# Antibody replacements against an anti-sigma factor antagonist

The target is the anti-sigma factor antagonist of Rhizocola hellebori: MYVEAAIQAAHTASVRIVGELTFESVAEAREQLRALIDAGCRHLVVDIGRLDFCDSTGLGLLLQLRAELIDGAGCLELRGAHGQPRRILDITGAHILFTAAERHRTTSPATSSGRMGVGSH

The starting antibody Fv, numbered sequentially along each chain, is: VH: EVQLQQSGAELARPGASVKLSCKASGYTFTSYWLQWVKQRPGQGLEWIGAIYPKYDDKRYIQNFKGKATLTADKSSSTAYMQLSSLASEDSAVYYCARGPWIGLRNAYDYWGQGTSVTVSS VL: DIVMTQSPASLSMAIGEKVTIRCITSTDVSNFVNWYQQKPGEPPKLLISETTKLQPGVPSRFSSSGYGTDFVFTIENMLSEDVADYYCLQALFLAWTFGGGTKLEIK

Predicted starting complex, target first:
């Protein structure tokens, strides 16, 4: 298992994970992805088109990093899922969490307006 | 203990090819990128390329595409670099090395002792 | 390919002086720059990884800083044992690339 990365824009990295993401490789993958986050990347676009196998520990890593990035107003997207990793994402329902639509809710606070006293009578 | 043992010095004529070897021990050969570096006498270091033996994935810097061919024999934990169409500018010391990579869990990288190639008319 | 422009190409310093070596990258490599020392007849030795991670056994007088495209390597209080060639390397994108090197000598 290895990771390749490129900086695409300020705070955005593209990442490719190759091989297998399992209990045996997850620690190394965590360190490599963590290095990108520690360097200031808030948006990770993760290509798993060459990921051949992913167990529950591997999926757990992706979910954990996604949650952390969302807490920091970032995101983690997955692209290129196929084969066994795609089946795991589908069976668990996790694929929804990694789509671009899930990181954007259209609700936003209205501009603050309410403190001006009118009609106080 | 990690060791990279390189093959002995080569003397070749212009137009010939040579194949250099780098035998790895003390670590899981297939799970790390192994890189090759050129150094002409009195000059700086030039990165040539790297191989990830488990997947036979290869990367080359542009100037060495067509000049260098990287291979690996997983059963003998040995990486090879073939240099083709030799010319005087190919006279150099060639190193193999393991590391570095993003998010190093192990902060060390390891270098072979170097192999001298001399191309004489 | 990413170009690493390293300066100066050579530097003569007295014992106890501060050594400064610079590296400019052709594209943003975040903090993924490593620094190597090479003494005559030896392979290179990694001193610093990911700009600020000093390798075990490397004296604290060695340091580096930078982000993006501009990087600086520093030796505080130069010693005679620091006479060597020094190289930066970007380690983000395969293919990795070295700077042109700096020969450090005693004045």
């Amino acid at each position: 298992m290895y990771v390749e990365a490129a900086i695409q824009a300020a705070h955005t990295a593209s990442v490719r994970i190759v091989g297998e993401l399992t209990f045996e490789s997850v620690a190394e993958a965590r360190e490599q992805l963590r290095a990108l986050i520690d360097a200031g990347c808030r948006h990770l676009v993760v290509d798993i088109g060459r990921l051949d196998f992913c167990d529950s520990t591997g999926l757990g890593l992706l979910l954990q990093l996604r949650a952390e990035l969302i807490d920091g107003a970032g995101c983690l997207e997955l692209r290129g899922a196929h084969g066994q990793p795609r089946r795991i994402l589908d069976i668990t329902g996790a694929h929804i969490l990694f789509t671009a639509a899930e990181r954007h809710r259209t609700t936003s606070p209205a501009t603050s307006s309410g403190r001006m006293g009118v009609g106080s009578h | 203990e990690v060791q990279l043992q390189q093959s002995g010095a080569e003397l070749a004529r212009p137009g010939a090819s040579v194949k250099l070897s780098c035998k790895a021990s003390g670590y899981t050969f297939t799970s790390y990128w192994l890189q090759w570096v050129k150094q002409r006498p009195g000059q700086g270091l030039e990165w040539i390329g790297a191989i990830y033996p488990k997947y036979d994935d290869k990367r080359y810097i542009q100037n060495f595409k067509g000049k260098a061919t990287l291979t690996a024999d997983k059963s003998s934990s040995t990486a090879y670099m073939q240099l083709s169409s030799l010319a005087s500018e190919d006279s150099a010391v060639y190193y193999c090395a393991r590391g570095p990579w993003i998010g190093l869990r192990n902060a060390y990288d390891y270098w072979g002792q170097g192999t001298s190639v001399t191309v004489s008319s | 390919d990413i170009v690493m422009t390293q300066s100066p190409a050579s530097l003569s310093m007295a014992i106890g002086e501060k050594v400064t070596i610079r590296c400019i990258t052709s594209t943003d490599v975040s903090n993924f720059v490593n620094w190597y020392q090479q003494k005559p007849g030896e392979p290179p030795k990694l001193l610093i990884s990911e700009t600020t991670k000093l390798q075990p056994g490397v004296p604290s007088r060695f340091s580096s800083s930078g982000y993006g495209t501009d990087f600086v390597f520093t030796i505080e209080n130069m010693l005679s044992e620091d006479v060597a060639d020094y190289y930066c390397l970007q380690a983000l994108f395969l293919a990795w690339t070295f700077g042109g090197g700096t020969k450090l000598e005693i004045k």

All structures and outcomes here are predicted by a model, not measured in an assay.

## Heavy-chain Y52S and light-chain L94G

What happens when heavy-chain Y52, which lies against target Y2 and hydrogen-bonds to the target M1 backbone, becomes serine, and light-chain L94, grazing target E4, becomes glycine?

Predicted binding is greatly reduced, so the starting design remains the template, the best so far. No reliable pose emerges. Losing the tyrosine ring may matter, though glycine could also loosen CDR-L3.

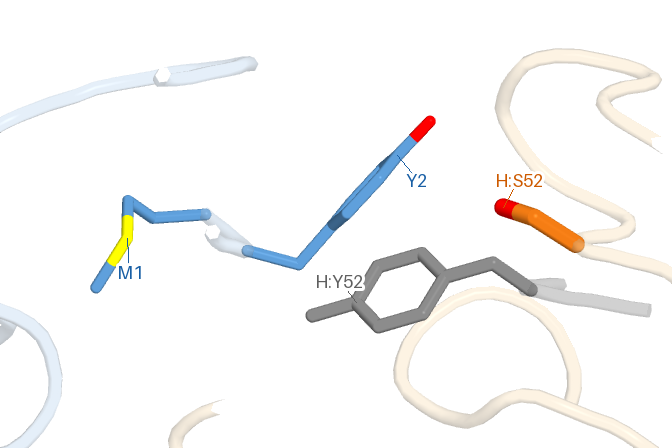
Heavy-chain Y52S beside target M1 and Y2, with the old side chain gray, the new one orange and target residues blue. Only one of the repeated predictions is pictured each time, with dashes for its possible hydrogen bonds; the text follows the consensus of the predictions, so the two can differ.

## Heavy-chain Y52F and Y55R

What if Y52 becomes phenylalanine while arginine replaces its CDR-H2 neighbor Y55, which covers target M1, Y2, V18 and G19?

The pair is predicted to impair binding. The antibody docks differently, with both new residues against target I96 and R55 hydrogen-bonded to target T99. Both tyrosines bonded to the target M1 backbone, and losing them may release that site.

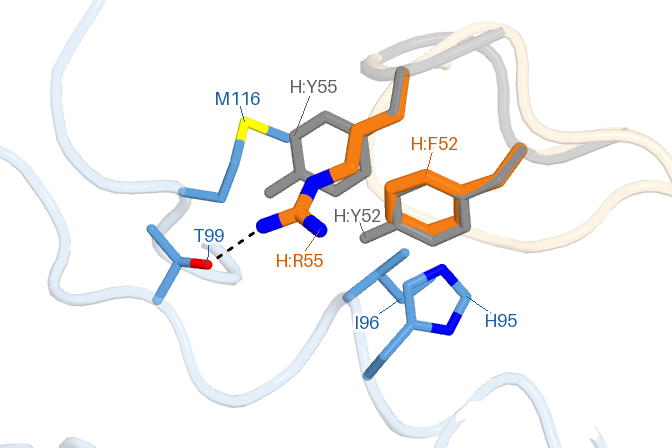
Heavy-chain Y52F and Y55R with target H95, I96, T99 and M116.

## Heavy-chain Y52L

How does leucine alone fare in place of Y52, beside target M1 and Y2?

This mutant is far less likely to bind, by the model, and has no dependable pose. Leucine is hydrophobic but lacks the flat ring and hydroxyl, suggesting that the site needs more than a nonpolar surface.

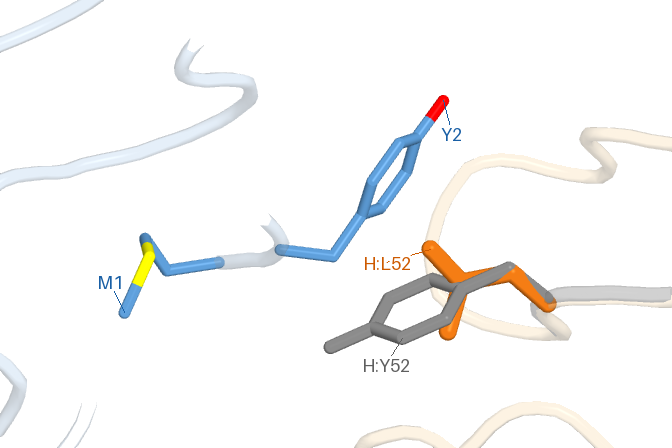
Heavy-chain Y52L with target M1 and Y2.

## Heavy-chain Y55R and light-chain F93Y

What comes of pairing heavy-chain Y55R, at the patch around target M1, with tyrosine for light-chain F93, which rests on target A6?

Predicted binding is reduced. The antibody relocates, putting R55 against target T99 and Y93 against target I91 and T92. Both Y55R mutants leave the original site, which casts suspicion on the arginine without isolating it.

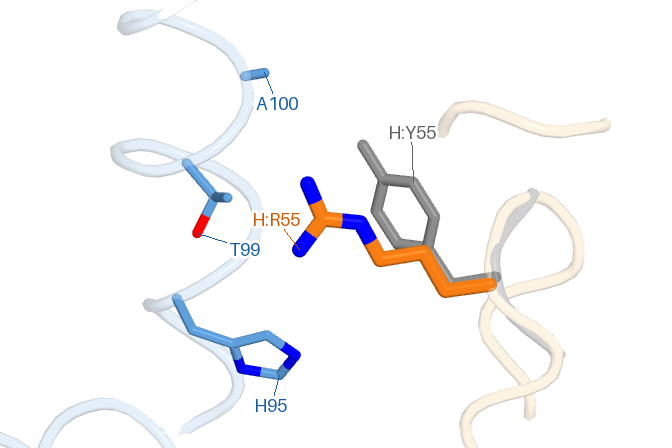
Heavy-chain Y55R with target H95, T99 and A100.

## Heavy-chain W33F

What if W33 in CDR-H1, packed against target Y2, becomes phenylalanine?

The replacement is predicted to impair binding. F33 meets target I96 in a different pose. Tryptophan's broader ring system probably helps hold target Y2 in a way phenylalanine cannot.

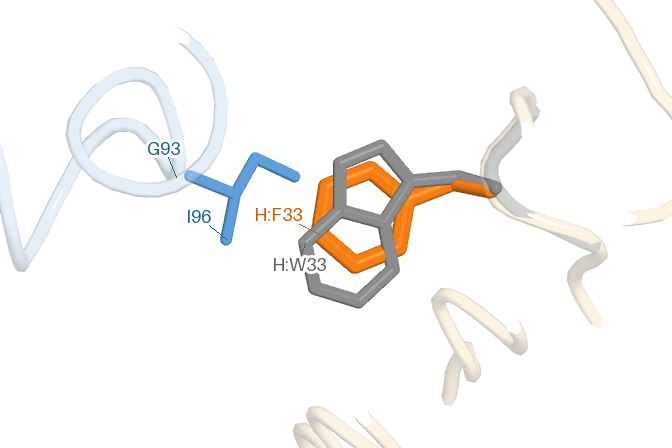
Heavy-chain W33F with target G93 and I96.

## Light-chain N31Y

N31 in CDR-L1 only brushes target A39, so what does tyrosine do there?

Predicted binding falls sharply, and the model cannot place the antibody with confidence. The faint original contact explains little, though a rigid ring may fit poorly against the end of the target helix.

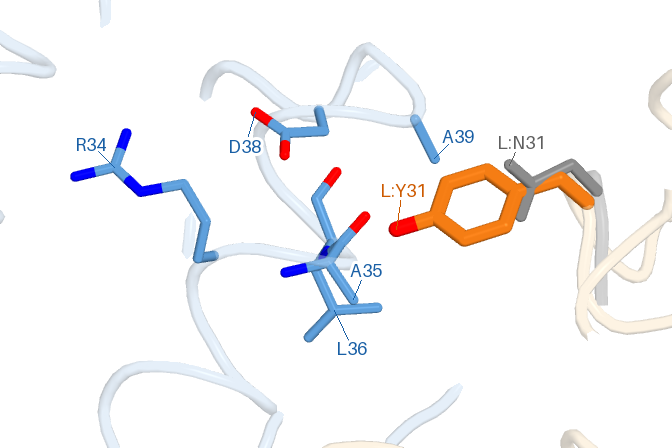
Light-chain N31Y with target R34, A35, L36, D38 and A39.

## Heavy-chain R59N and light-chain F32R

Heavy-chain R59 hydrogen-bonds to target Y2 and pairs with target E4, close to the positive target R16 and R50, while light-chain F32 lies on target A35 and L36. What if they become asparagine and arginine, respectively?

Predicted binding is essentially unchanged, and the template stays. N59 hydrogen-bonds to target E4, while R32 touches target A35 and forms a salt bridge and a backbone hydrogen bond with target E31. The pose shifts, breaking the tyrosine bonds to target M1, so gains and losses may cancel.

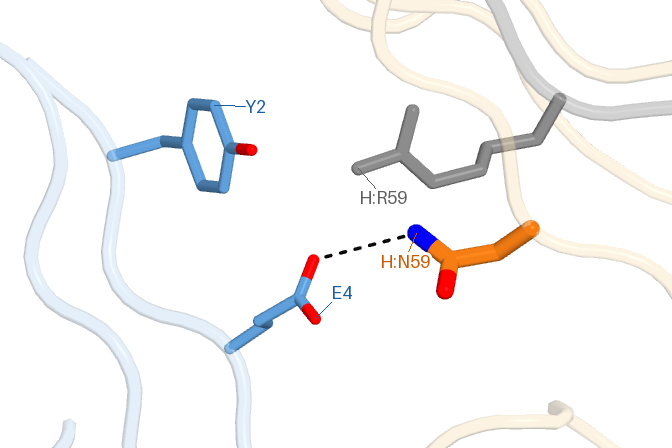
Heavy-chain R59N with target Y2 and E4.

## Heavy-chain Y52K and R59N

What follows when R59N, facing target Y2 and E4, accompanies lysine in place of Y52, beside target M1 and Y2?

By the model, binding is much less likely, with no settled pose. R59N was tolerated with another partner, so the lysine, a flexible charge replacing a ring, is the likelier cause.

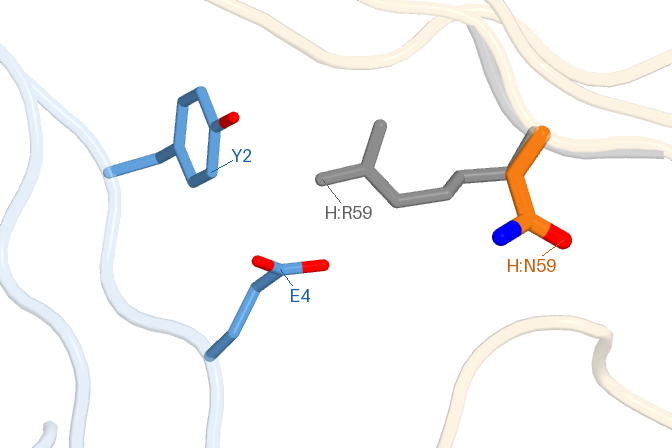
Heavy-chain R59N with target Y2 and E4.

## Heavy-chain D57E and G103R

D57 hydrogen-bonds to target Y2 and forms a salt bridge with target R50, while G103 in CDR-H3 skims target E31, Q32 and A35. How do glutamate at 57 and arginine at 103 fare?

They are predicted to impair binding severely, and no trustworthy pose results. Glutamate keeps the charge but may overreach, or arginine may crowd the target helix.

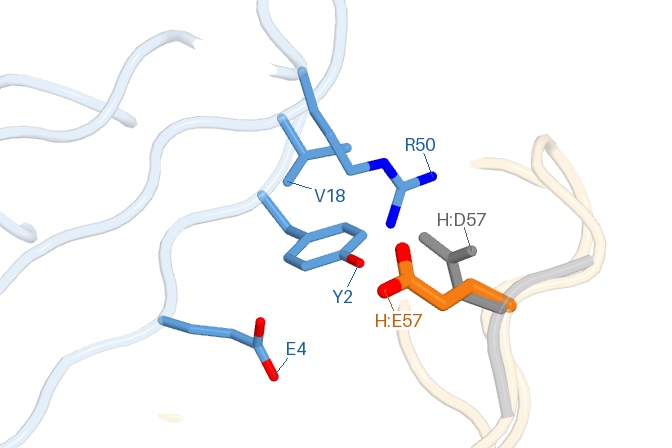
Heavy-chain D57E with target Y2, E4, V18 and R50.

## Heavy-chain R59D and R105K

What if aspartate replaces R59, the partner of target E4, and lysine replaces R105, which contacts target E31?

Predicted binding drops steeply, leaving the pose uncertain. Aspartate could turn attraction to target E4 into repulsion, although the lysine's share is unknown.

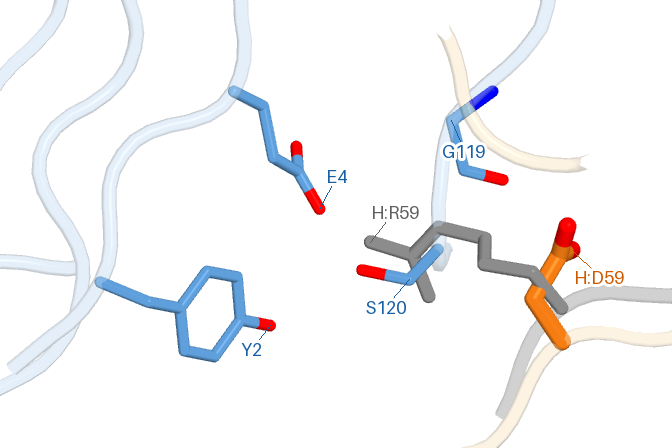
Heavy-chain R59D with target Y2, E4, G119 and S120.

## Light-chain L92F

L92 in CDR-L3 sits against target I7, so how does phenylalanine compare?

The mutant is much less likely to bind, by the model. It docks elsewhere, with F92 on target I88 and T92. The space beside target I7 may suit leucine's shape better than a ring.

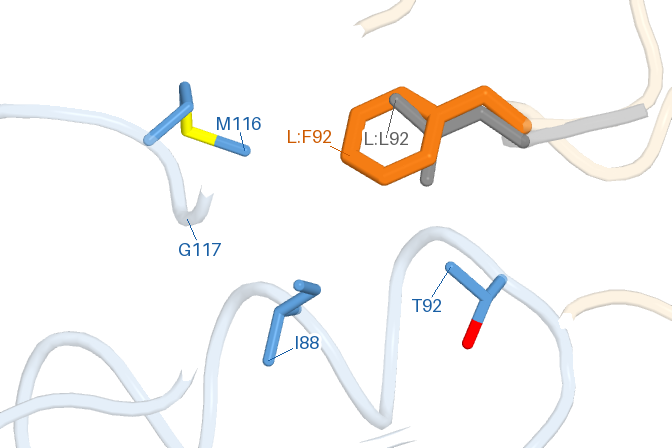
Light-chain L92F with target I88, T92, M116 and G117.

## Heavy-chain D57I and light-chain L92G

What happens with isoleucine for heavy-chain D57, which engages target Y2 and R50, and glycine for light-chain L92, on target I7?

Predicted binding is greatly reduced, and no convincing pose appears. Isoleucine cannot make aspartate's polar bonds and glycine has no side chain to pack, so either could be responsible.

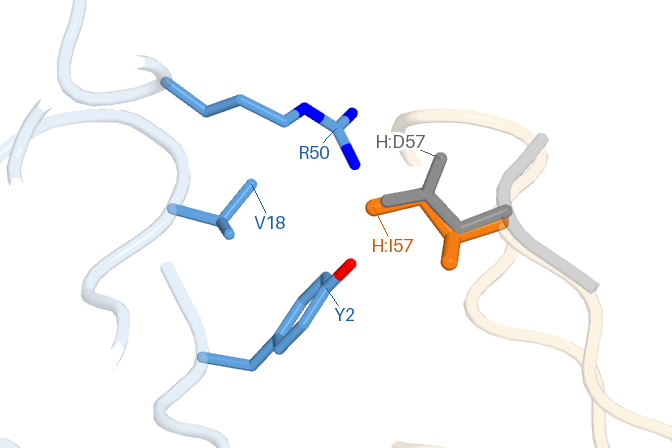
Heavy-chain D57I with target Y2, V18 and R50.

## Light-chain W96R

What does arginine do in place of W96, a CDR-L3 residue with no consistent target contact?

It is predicted to improve binding greatly, and this mutant becomes the template. R96 makes no lasting contact either, but the pose shifts, bringing light-chain D28 onto target I7, light-chain F32 onto target A39 and light-chain L92 onto target A6. The effect seems indirect, perhaps through loop shape or how the chains sit together.

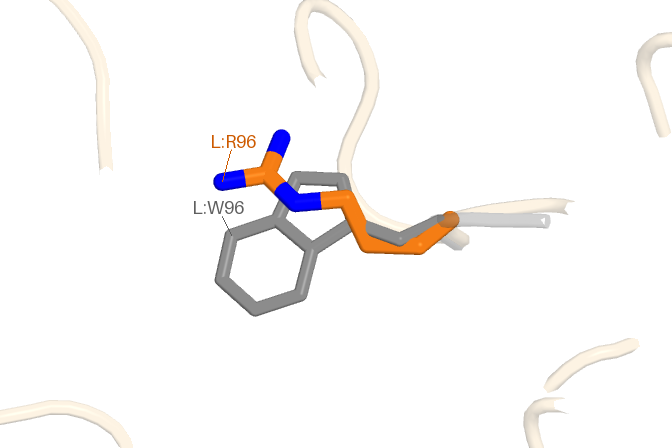
Light-chain W96R, with no target residue near enough to draw.

## Heavy-chain Y55D and light-chain N31K

With light-chain W96R in place, what if heavy-chain Y55, over target M1, Y2, V18 and G19, becomes aspartate and light-chain N31, now against target A39, becomes lysine?

The model makes binding far less likely and finds no firm pose. A short, charged aspartate probably covers tyrosine's largely nonpolar patch poorly, but the lysine may contribute.

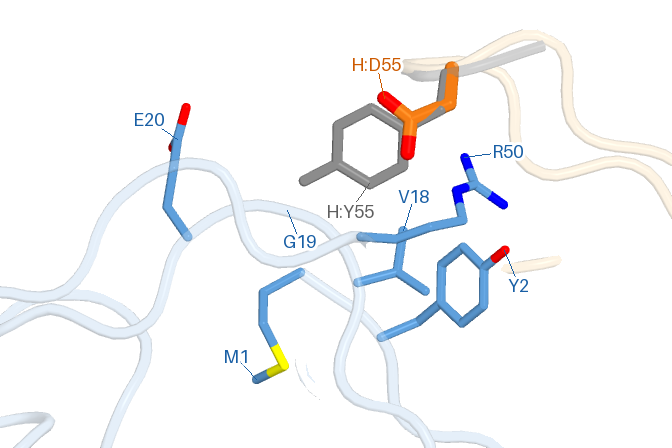
Heavy-chain Y55D with target M1, Y2, V18, G19, E20 and R50.

## Heavy-chain Y108R and light-chain N31R

How does arginine fare in place of both heavy-chain Y108, which has no regular target contact, and light-chain N31, on target A39?

Predicted binding is improved, and both replacements join the template. R108 still has no stable contact, while R31 keeps the packing on target A39. Its flexible chain and the nearby acidic target D38 may suit each other, but lysine did not help in the previous pair, and neither arginine is tested alone.

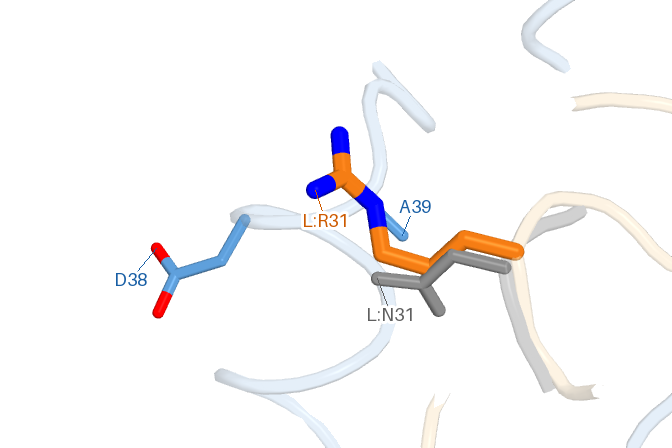
Light-chain N31R with target D38 and A39.

## Heavy-chain I102K

What if lysine replaces I102 in CDR-H3, which lightly touches target A5, Q32 and A35?

This is predicted to impair binding heavily. K102 just reaches target E28, and the pose shifts. Despite some new contacts, heavy-chain Y52 and Y55 lose their bonds to the target M1 backbone. A charge here may dislodge the antibody from its better fit.

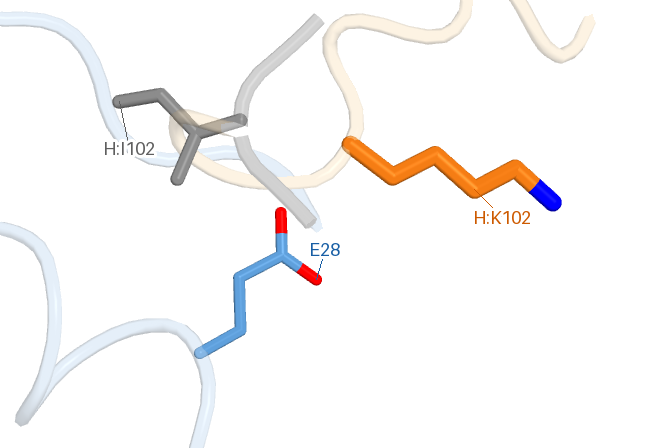
Heavy-chain I102K with target E28.

## Light-chain S30L and F93E

What results when S30, against target I7, becomes leucine and F93, on target A6, becomes glutamate?

This mutant is more likely to bind, by the model, and both replacements are kept. L30 spans target I7 and A39, while E93 stays on target A6 and hydrogen-bonds to the target I7 backbone. Either gain may outweigh the packing lost by light-chain D28 and L92.

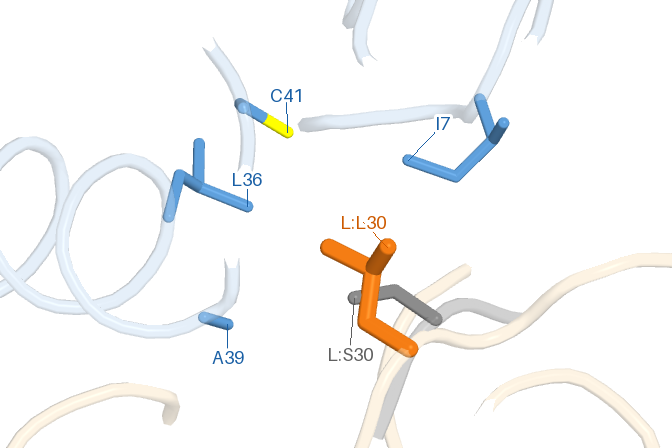
Light-chain S30L with target I7, L36, A39 and C41.

## The resulting design

The best design carries heavy-chain Y108R and light-chain S30L, N31R, F93E and W96R: VH: EVQLQQSGAELARPGASVKLSCKASGYTFTSYWLQWVKQRPGQGLEWIGAIYPKYDDKRYIQNFKGKATLTADKSSSTAYMQLSSLASEDSAVYYCARGPWIGLRNARDYWGQGTSVTVSS VL: DIVMTQSPASLSMAIGEKVTIRCITSTDVLRFVNWYQQKPGEPPKLLISETTKLQPGVPSRFSSSGYGTDFVFTIENMLSEDVADYYCLQALELARTFGGGTKLEIK

Its predicted binding is far better than the starting design's, and its modelled interface is confident. Light-chain R31 here also hydrogen-bonds to the target D38 backbone.

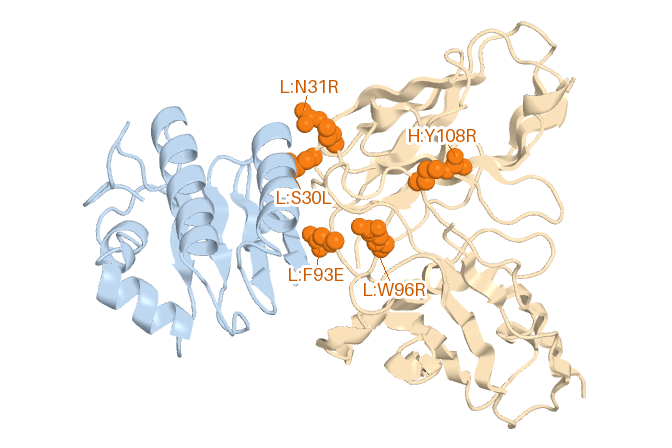
The final complex, with the target pale blue, the binder pale orange and changed side chains as orange spheres.

## What does this target want from a binder?

Around target M1 and Y2, the predictions favor heavy-chain tryptophan at 33 and tyrosines at 52 and 55, combining ring packing with hydrogen bonds to the target backbone. Heavy-chain D57 complements target R50, and heavy-chain 59 offers target E4 a hydrogen-bond donor. Heavy-chain 102 prefers isoleucine to lysine near target Q32 and A35.

On the light chain, they favor leucines at 30 and 92 against target I7, with F32 on the target helix and framework Y67 bonded to the target A39 backbone. Light-chain R31 and E93 add backbone bonds, though each arrived with another replacement. Light-chain R96 gives the clearest predicted gain, apparently indirectly.

The predictions argue against disturbing the heavy-chain rings around target Y2, placing lysine at heavy-chain 102, or introducing tyrosine at light-chain 31 or phenylalanine at light-chain 92.